Side-chain choices in a minibinder for holo-[acyl-carrier-protein] synthase

How does a small protein grip a sheet of mostly nonpolar side chains that ends in an acidic loop? It must cover greasy surface while compensating any polar groups it takes away from water. This site on bacterial holo-[acyl-carrier-protein] synthase poses that problem for a 65-residue minibinder. All structures and outcomes here are computed predictions, plausible but untested by experiment.

Target sequence: MGIRGLGLDICSISRIQRILDGPRAEPFLNRVYTEAERALCGRRSDAASAYAARFAAKEALVKALGAPPGIRWKDMEVRRQGGAPYFALSGVALEVMEARGLEAFLALTHDADVAAATVVLQSKGD

Starting binder: MKIDGSLFGFLPDDQSLVSLFAEPAGDNKVIFRIILQNEKEEATQRIIVKGKELTIEKLSIKPRQ

Backbone model:
């Protein structure tokens, strides 16, 4: 048992807002977020902050894993079920986590223009 | 990320996560609190993010009861 990785990332909410207000919003959202994430984030009056925090979460996970090749943005869906956020992993991200015997823990929040997330990787079992 | 390597350097291999917590702190600031433990000790790491600046506080270690 033990901690095997730590990642942290910061995302500017105003930067995300500018993308959402511009002509590349749809291709950006389609590339980075799952339908489920878009449904959750897009309904919120603070949509840019919700998207920015999830962007930071995905970057933090990649950093915690040491940036292995082949991980796609949509492989790292961020979910929330009444409590702390968590990843629903698929594709290469899931394969790497399983091969290394890891579980991930996620915390994210925002204040003013800063969205931030940290990911802790812990070995499964004992 | 160079910060990841620094944080890992102070955590023993036998520690496991107790709590991972994030809160807004006002003034464009976010605070992360990471609580770790092994058989003998509990450690608290606070990481303060303000704008683009990152402050990693000294690790606070206490015995487990």
């Amino acid at each position: 048992m033990g901690i095997r990785g730590l990642g942290l990332d910061i995302c500017s909410i105003s930067r995300i807002q500018r993308i959402l207000d511009g002509p590349r919003a749809e291709p950006f959202l389609n590339r980075v977020y799952t339908e489920a994430e878009r449904a959750l984030c897009g309904r919120r009056s603070d949509a840019a902050s919700a998207y920015a925090a999830r962007f930071a979460a995905k970057e933090a996970l990649v950093k915690a894993l040491g940036a292995p090749p082949g991980i796609r943005w949509k492989d790292m869906e961020v979910r929330r079920q009444g409590g702390a956020p968590y990843f629903a992993l698929s594709g290469v991200a899931l394969e790497v986590m399983e091969a290394r015997g890891l579980e991930a823990f996620l915390a994210l929040t925002h204040d003013a223009d800063v969205a931030a997330a940290t990911v802790v990787l812990q070995s499964k079992g004992d | 990320m160079k910060i990841d390597g620094s944080l890992f350097g102070f955590l023993p291999d036998d520690q496991s996560l107790v709590s991972l917590f994030a809160e807004p702190a006002g003034d464009n600031k976010v605070i992360f609190r990471i609580i770790l433990q092994n058989e003998k000790e509990e450690a608290t790491q606070r990481i303060i993010v303000k704008g683009k600046e990152l402050t990693i506080e000294k690790l606070s270690i206490k015995p487990r009861q």

Every mutation is in the binder, and each variant is compared with its parent, the best design so far.

Binder L17, in the first strand, lies against target F105 and V120 and makes a backbone hydrogen bond to target Q122. Does L17→A compromise recognition?

Result: Yes, predicted recognition suffers, and the binder has no reliable placement. Alanine is probably too short to reach leucine's nonpolar partners.

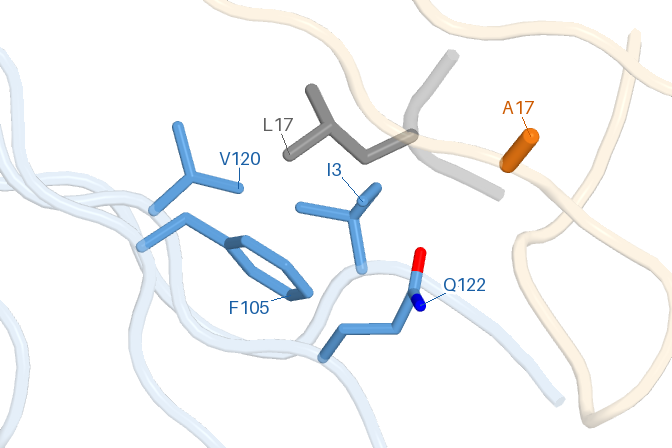
L17→A near target F105, V120 and Q122, with the old side chain gray, the new one orange and target residues blue. Only one of the repeated predictions is pictured each time, with dashes for its possible hydrogen bonds; some don't hold up in repeat predictions, and the text doesn't count them.

Binder A22, in the same strand, sits against target A107, L108 and T109. After A22→I, does binding go down?

Result: Yes, predicted binding goes down, with no clear bound arrangement. The strand may run too close to the target to admit a branched side chain.

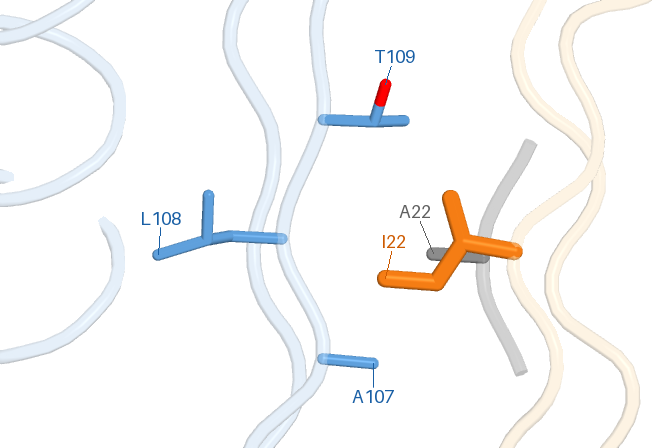
A22→I near target A107, L108 and T109.

Binder V49, in the third strand, touches target I10. Which direction does binding move with V49→K?

Result: Downward, in the prediction, and the new contacts are uncertain. Lysine likely pays for bringing a charge to a hydrocarbon surface.

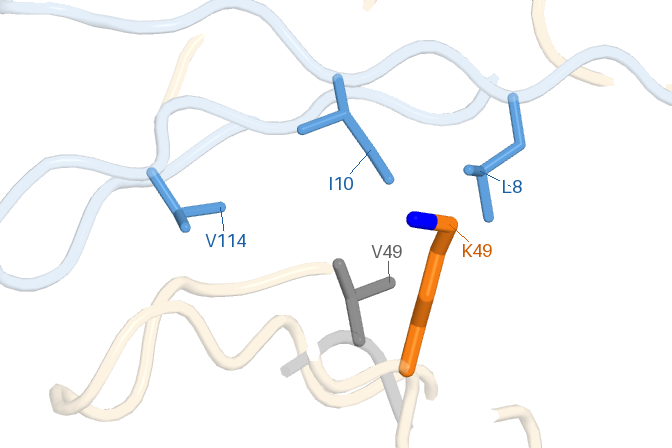
V49→K near target L8, I10 and V114.

Binder L20, in the first strand, nestles among target F105, L106, A107, T118 and V120. Does binding get worse or better with L20→W?

Result: Worse, the prediction says, and no dependable complex emerges. The indole ring is presumably too large for leucine's space.

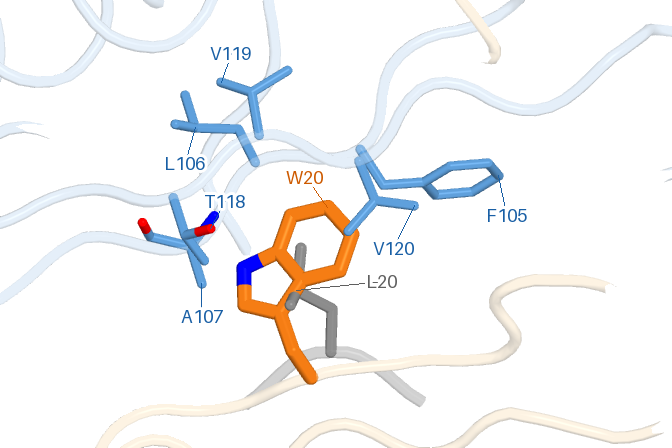
L20→W near target F105, A107, T118 and V120.

Binder N28, in the loop between the first two strands, touches target A112 and V114. It makes a backbone hydrogen bond to target D111 and also bonds to the backbone of target D113 and V114. Would N28→V be a step backward?

Result: Yes, modelled binding worsens, and the placement is doubtful. Valine has no amide, so it probably leaves the target loop's backbone without a partner.

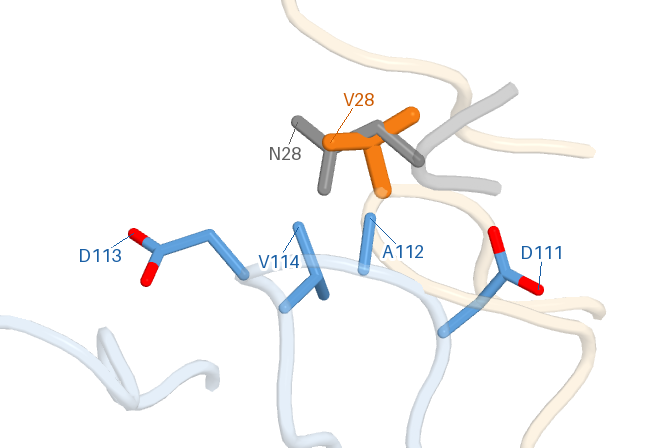
N28→V near target D111, A112, D113 and V114.

Binder F21, in the first strand, only grazes target A107. Does F21→T compromise recognition?

Result: No, predicted recognition improves greatly, and this variant becomes the parent. T21 also only grazes A107, while binder I3 gains contact with target L8. The local contacts do not explain so large a gain. Threonine favors strands and tolerates water, so it may steady the binder's fold.

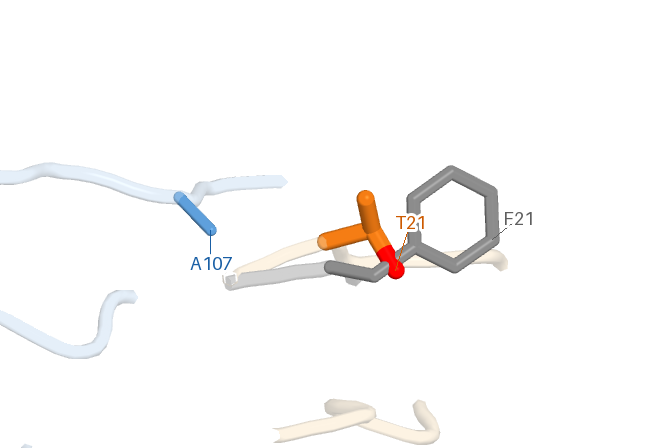
F21→T near target A107.

Binder G51, in the loop after the third strand, brushes target I10 and V114. After G51→I, does binding go down?

Result: Yes, computed binding drops sharply, without a trustworthy placement. The turn may need backbone angles that glycine adopts easily, or may lack room for isoleucine.

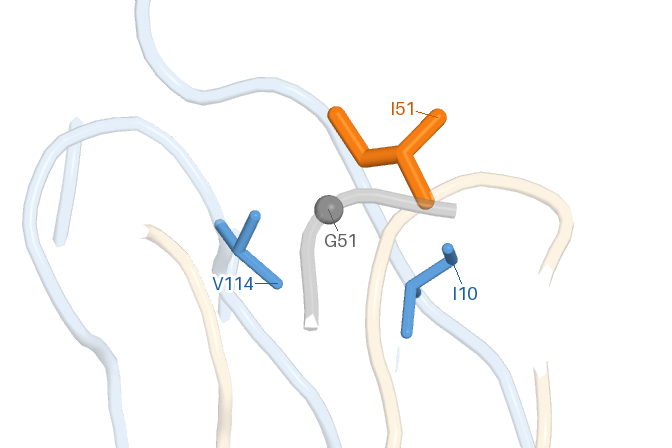
G51→I near target I10 and V114.

Binder V49 still rests on target I10 in the parent carrying T21. Which direction does binding move with V49→K here?

Result: Steeply downward, as modelled, with the complex again unresolved. The loss in both backgrounds suggests that this nonpolar patch accommodates a long, charged side chain poorly.

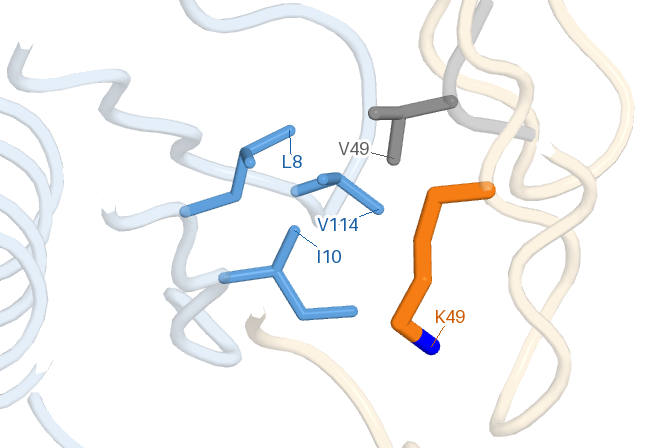
V49→K beside target L8, I10 and V114.

Binder E23, in the first strand, makes only glancing contact with target T109. Does binding get worse or better with E23→H?

Result: Most likely neither; predicted binding is about level, and the parent keeps E23. Histidine is just as marginal against T109, although binder V49 adds contact with target L8. Position 23 probably contributes little to the interface.

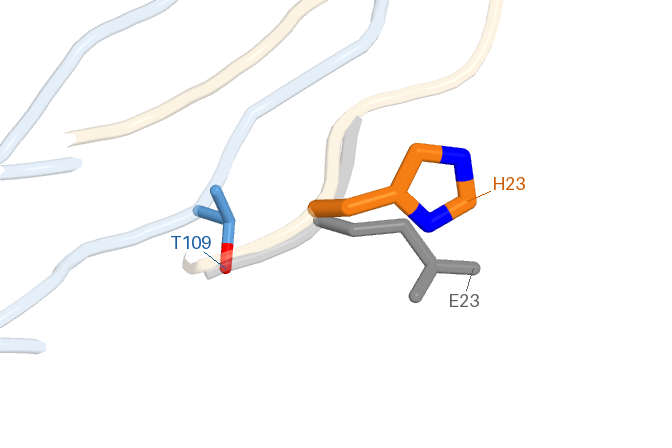
E23→H near target T109.

Binder N28 meets the target loop from D111 to V114 through packing and hydrogen bonds. Would N28→M be a step backward?

Result: Yes, expected binding worsens greatly. Methionine keeps the backbone bond to target D111 and contact with A112, but loses the V114 packing and the bonds to the D113 and V114 backbone. Binder V49 also shifts from target I10 to L8. As with valine, the missing amide is the likely cause.

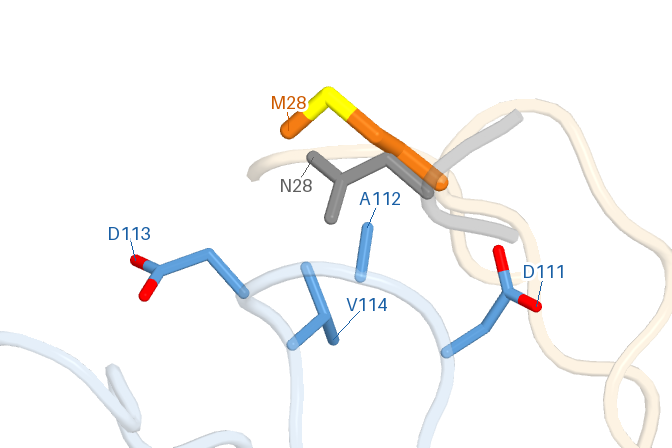
N28→M near target D111, A112, D113 and V114.

Binder P24, late in the first strand, leans on target T109 and D111. Does P24→E compromise recognition?

Result: Yes, predicted recognition is badly compromised, and no convincing arrangement appears. Glutamate may be repelled by target D111, and losing proline's rigidity may loosen the neighboring binder loop.

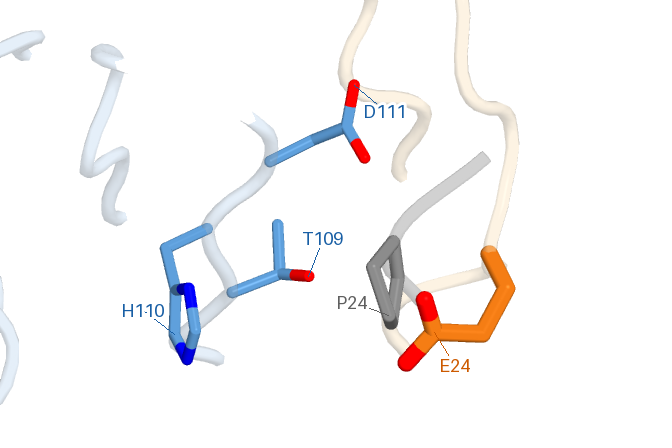
P24→E near target T109, H110 and D111.

Binder L20 occupies the patch around target F105, A107, T118 and V120. After L20→R, does binding go down?

Result: Yes, predicted binding falls a long way, leaving the contacts undefined. Arginine would probably have to bury both extra length and a charge in largely nonpolar surroundings.

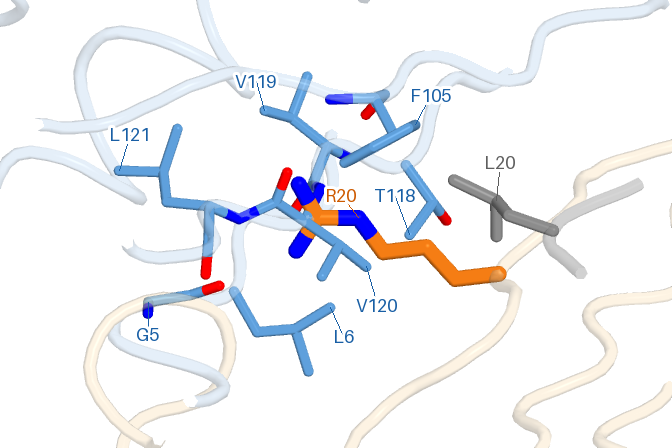
L20→R near target F105, T118 and V120.

Binder L17 covers target F105 and V120, beside target Q122. Which direction does binding move with L17→W?

Result: Far downward, by prediction, with no secure placement. Since alanine also loses ground, the position seems to need a side chain of about leucine's size.

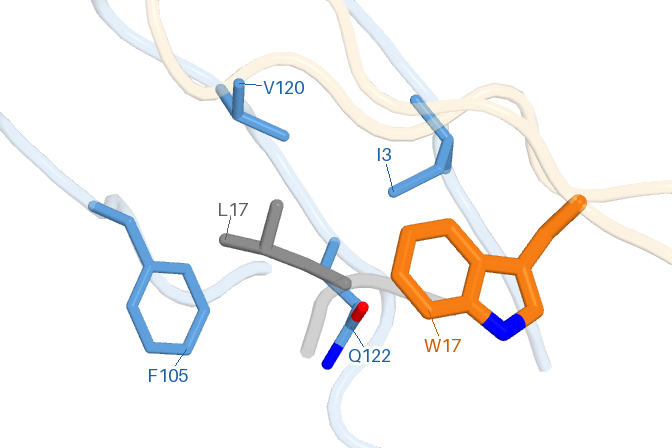
L17→W near target I3, F105, V120 and Q122.

Binder N28 offers its small amide to the backbone of target D113 and V114. Does binding get worse or better with N28→Y?

Result: Much worse, as computed, and the bound geometry is unclear. Tyrosine can form hydrogen bonds, but its hydroxyl sits beyond a bulky ring and probably cannot stand in for the amide.

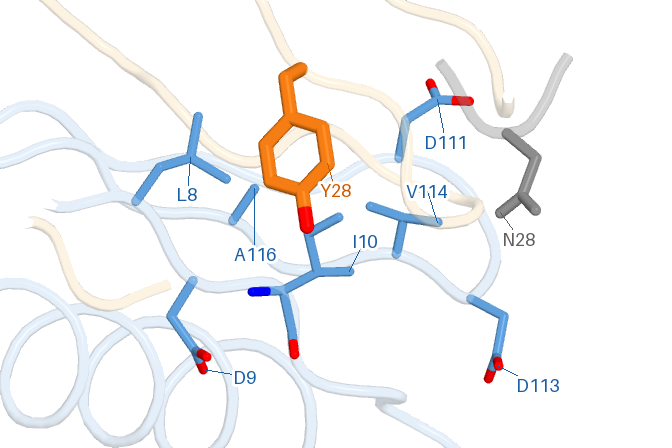
N28→Y near target I10, D111, D113 and V114.

Binder L20 bridges two target strands, one bearing F105 to A107 and the other T118 and V120. Would L20→A be a step backward?

Result: Yes, modelled binding worsens severely, and the binder finds no definite position. Alanine likely leaves a gap. Together with tryptophan and arginine, it points to a close fit for a medium-sized nonpolar residue.

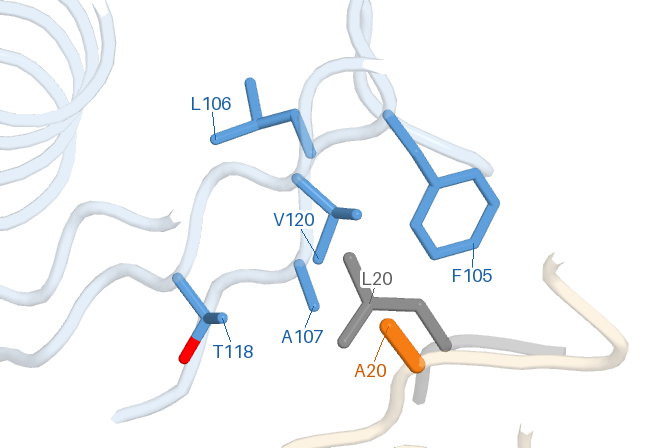
L20→A near target F105, L106, A107, T118 and V120.

Binder F32, in the second strand, presses against target L8, A107, A116, A117 and T118. Does F32→Y compromise recognition?

Result: Yes, predicted recognition is heavily compromised, with no reliable complex to inspect. Tyrosine adds only a hydroxyl, which may clash or become buried without a partner.

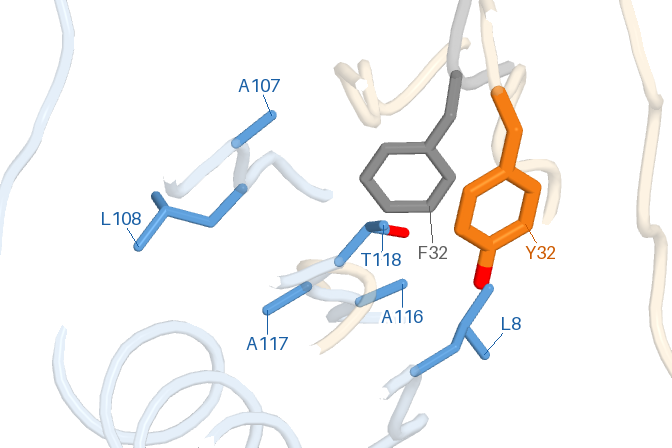
F32→Y near target L8, A107, A116, A117 and T118.

Binder F8, in the helix, touches target L6 in the current parent. After F8→I, does binding go down?

Result: No, predicted binding goes up instead, and the mutation is kept. Binder I8 meets target I3 and R4, binder L7 takes up the contact with target L6, and binder I34 reaches target V120. The smaller side chain may let the helix and nearby sheet settle more closely.

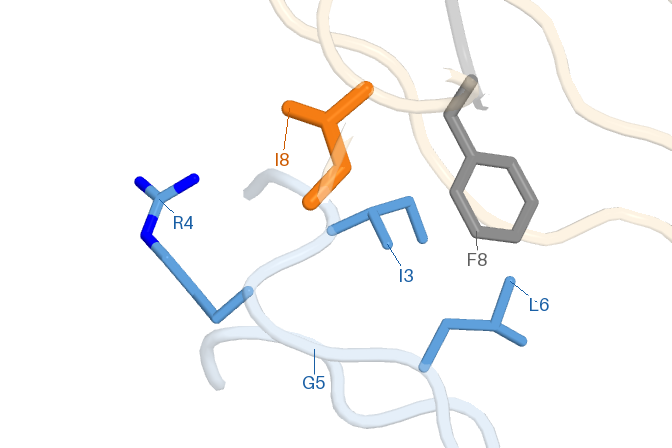
F8→I near target I3, R4, G5 and L6.

The best design carries F21→T and F8→I. It is predicted to bind far better than the start, with a confidently modelled interface.

Final binder: MKIDGSLIGFLPDDQSLVSLTAEPAGDNKVIFRIILQNEKEEATQRIIVKGKELTIEKLSIKPRQ

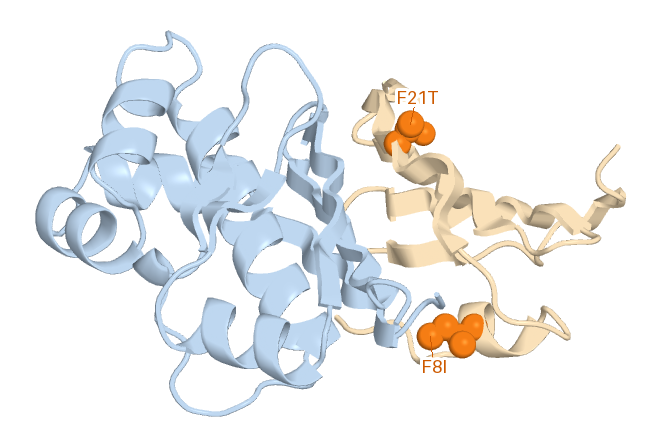
The final complex, with the target pale blue, the binder pale orange and the side chains that differ from the start as orange spheres.

On the target's sheet, the predictions favor closely fitted nonpolar binder residues: leucines at 17 and 20 over target F105 and V120, a small alanine at 22, phenylalanine at 32 among target L8, A116 and T118, and valine at 49 by target I10. At the acidic loop they favor binder P24 and N28, alongside backbone hydrogen bonds from binder residues 26 to 29 to target D111.

Around this core, the predictions prefer threonine to phenylalanine at binder position 21, isoleucine to phenylalanine at 8, and glycine to isoleucine at 51, while 23 accepts glutamate or histidine. They disfavor shrinking either leucine to alanine, adding bulk at 17, 20, 22 or 32, placing a positive charge at 20 or 49 or a negative one at 24, and giving up the amide at 28.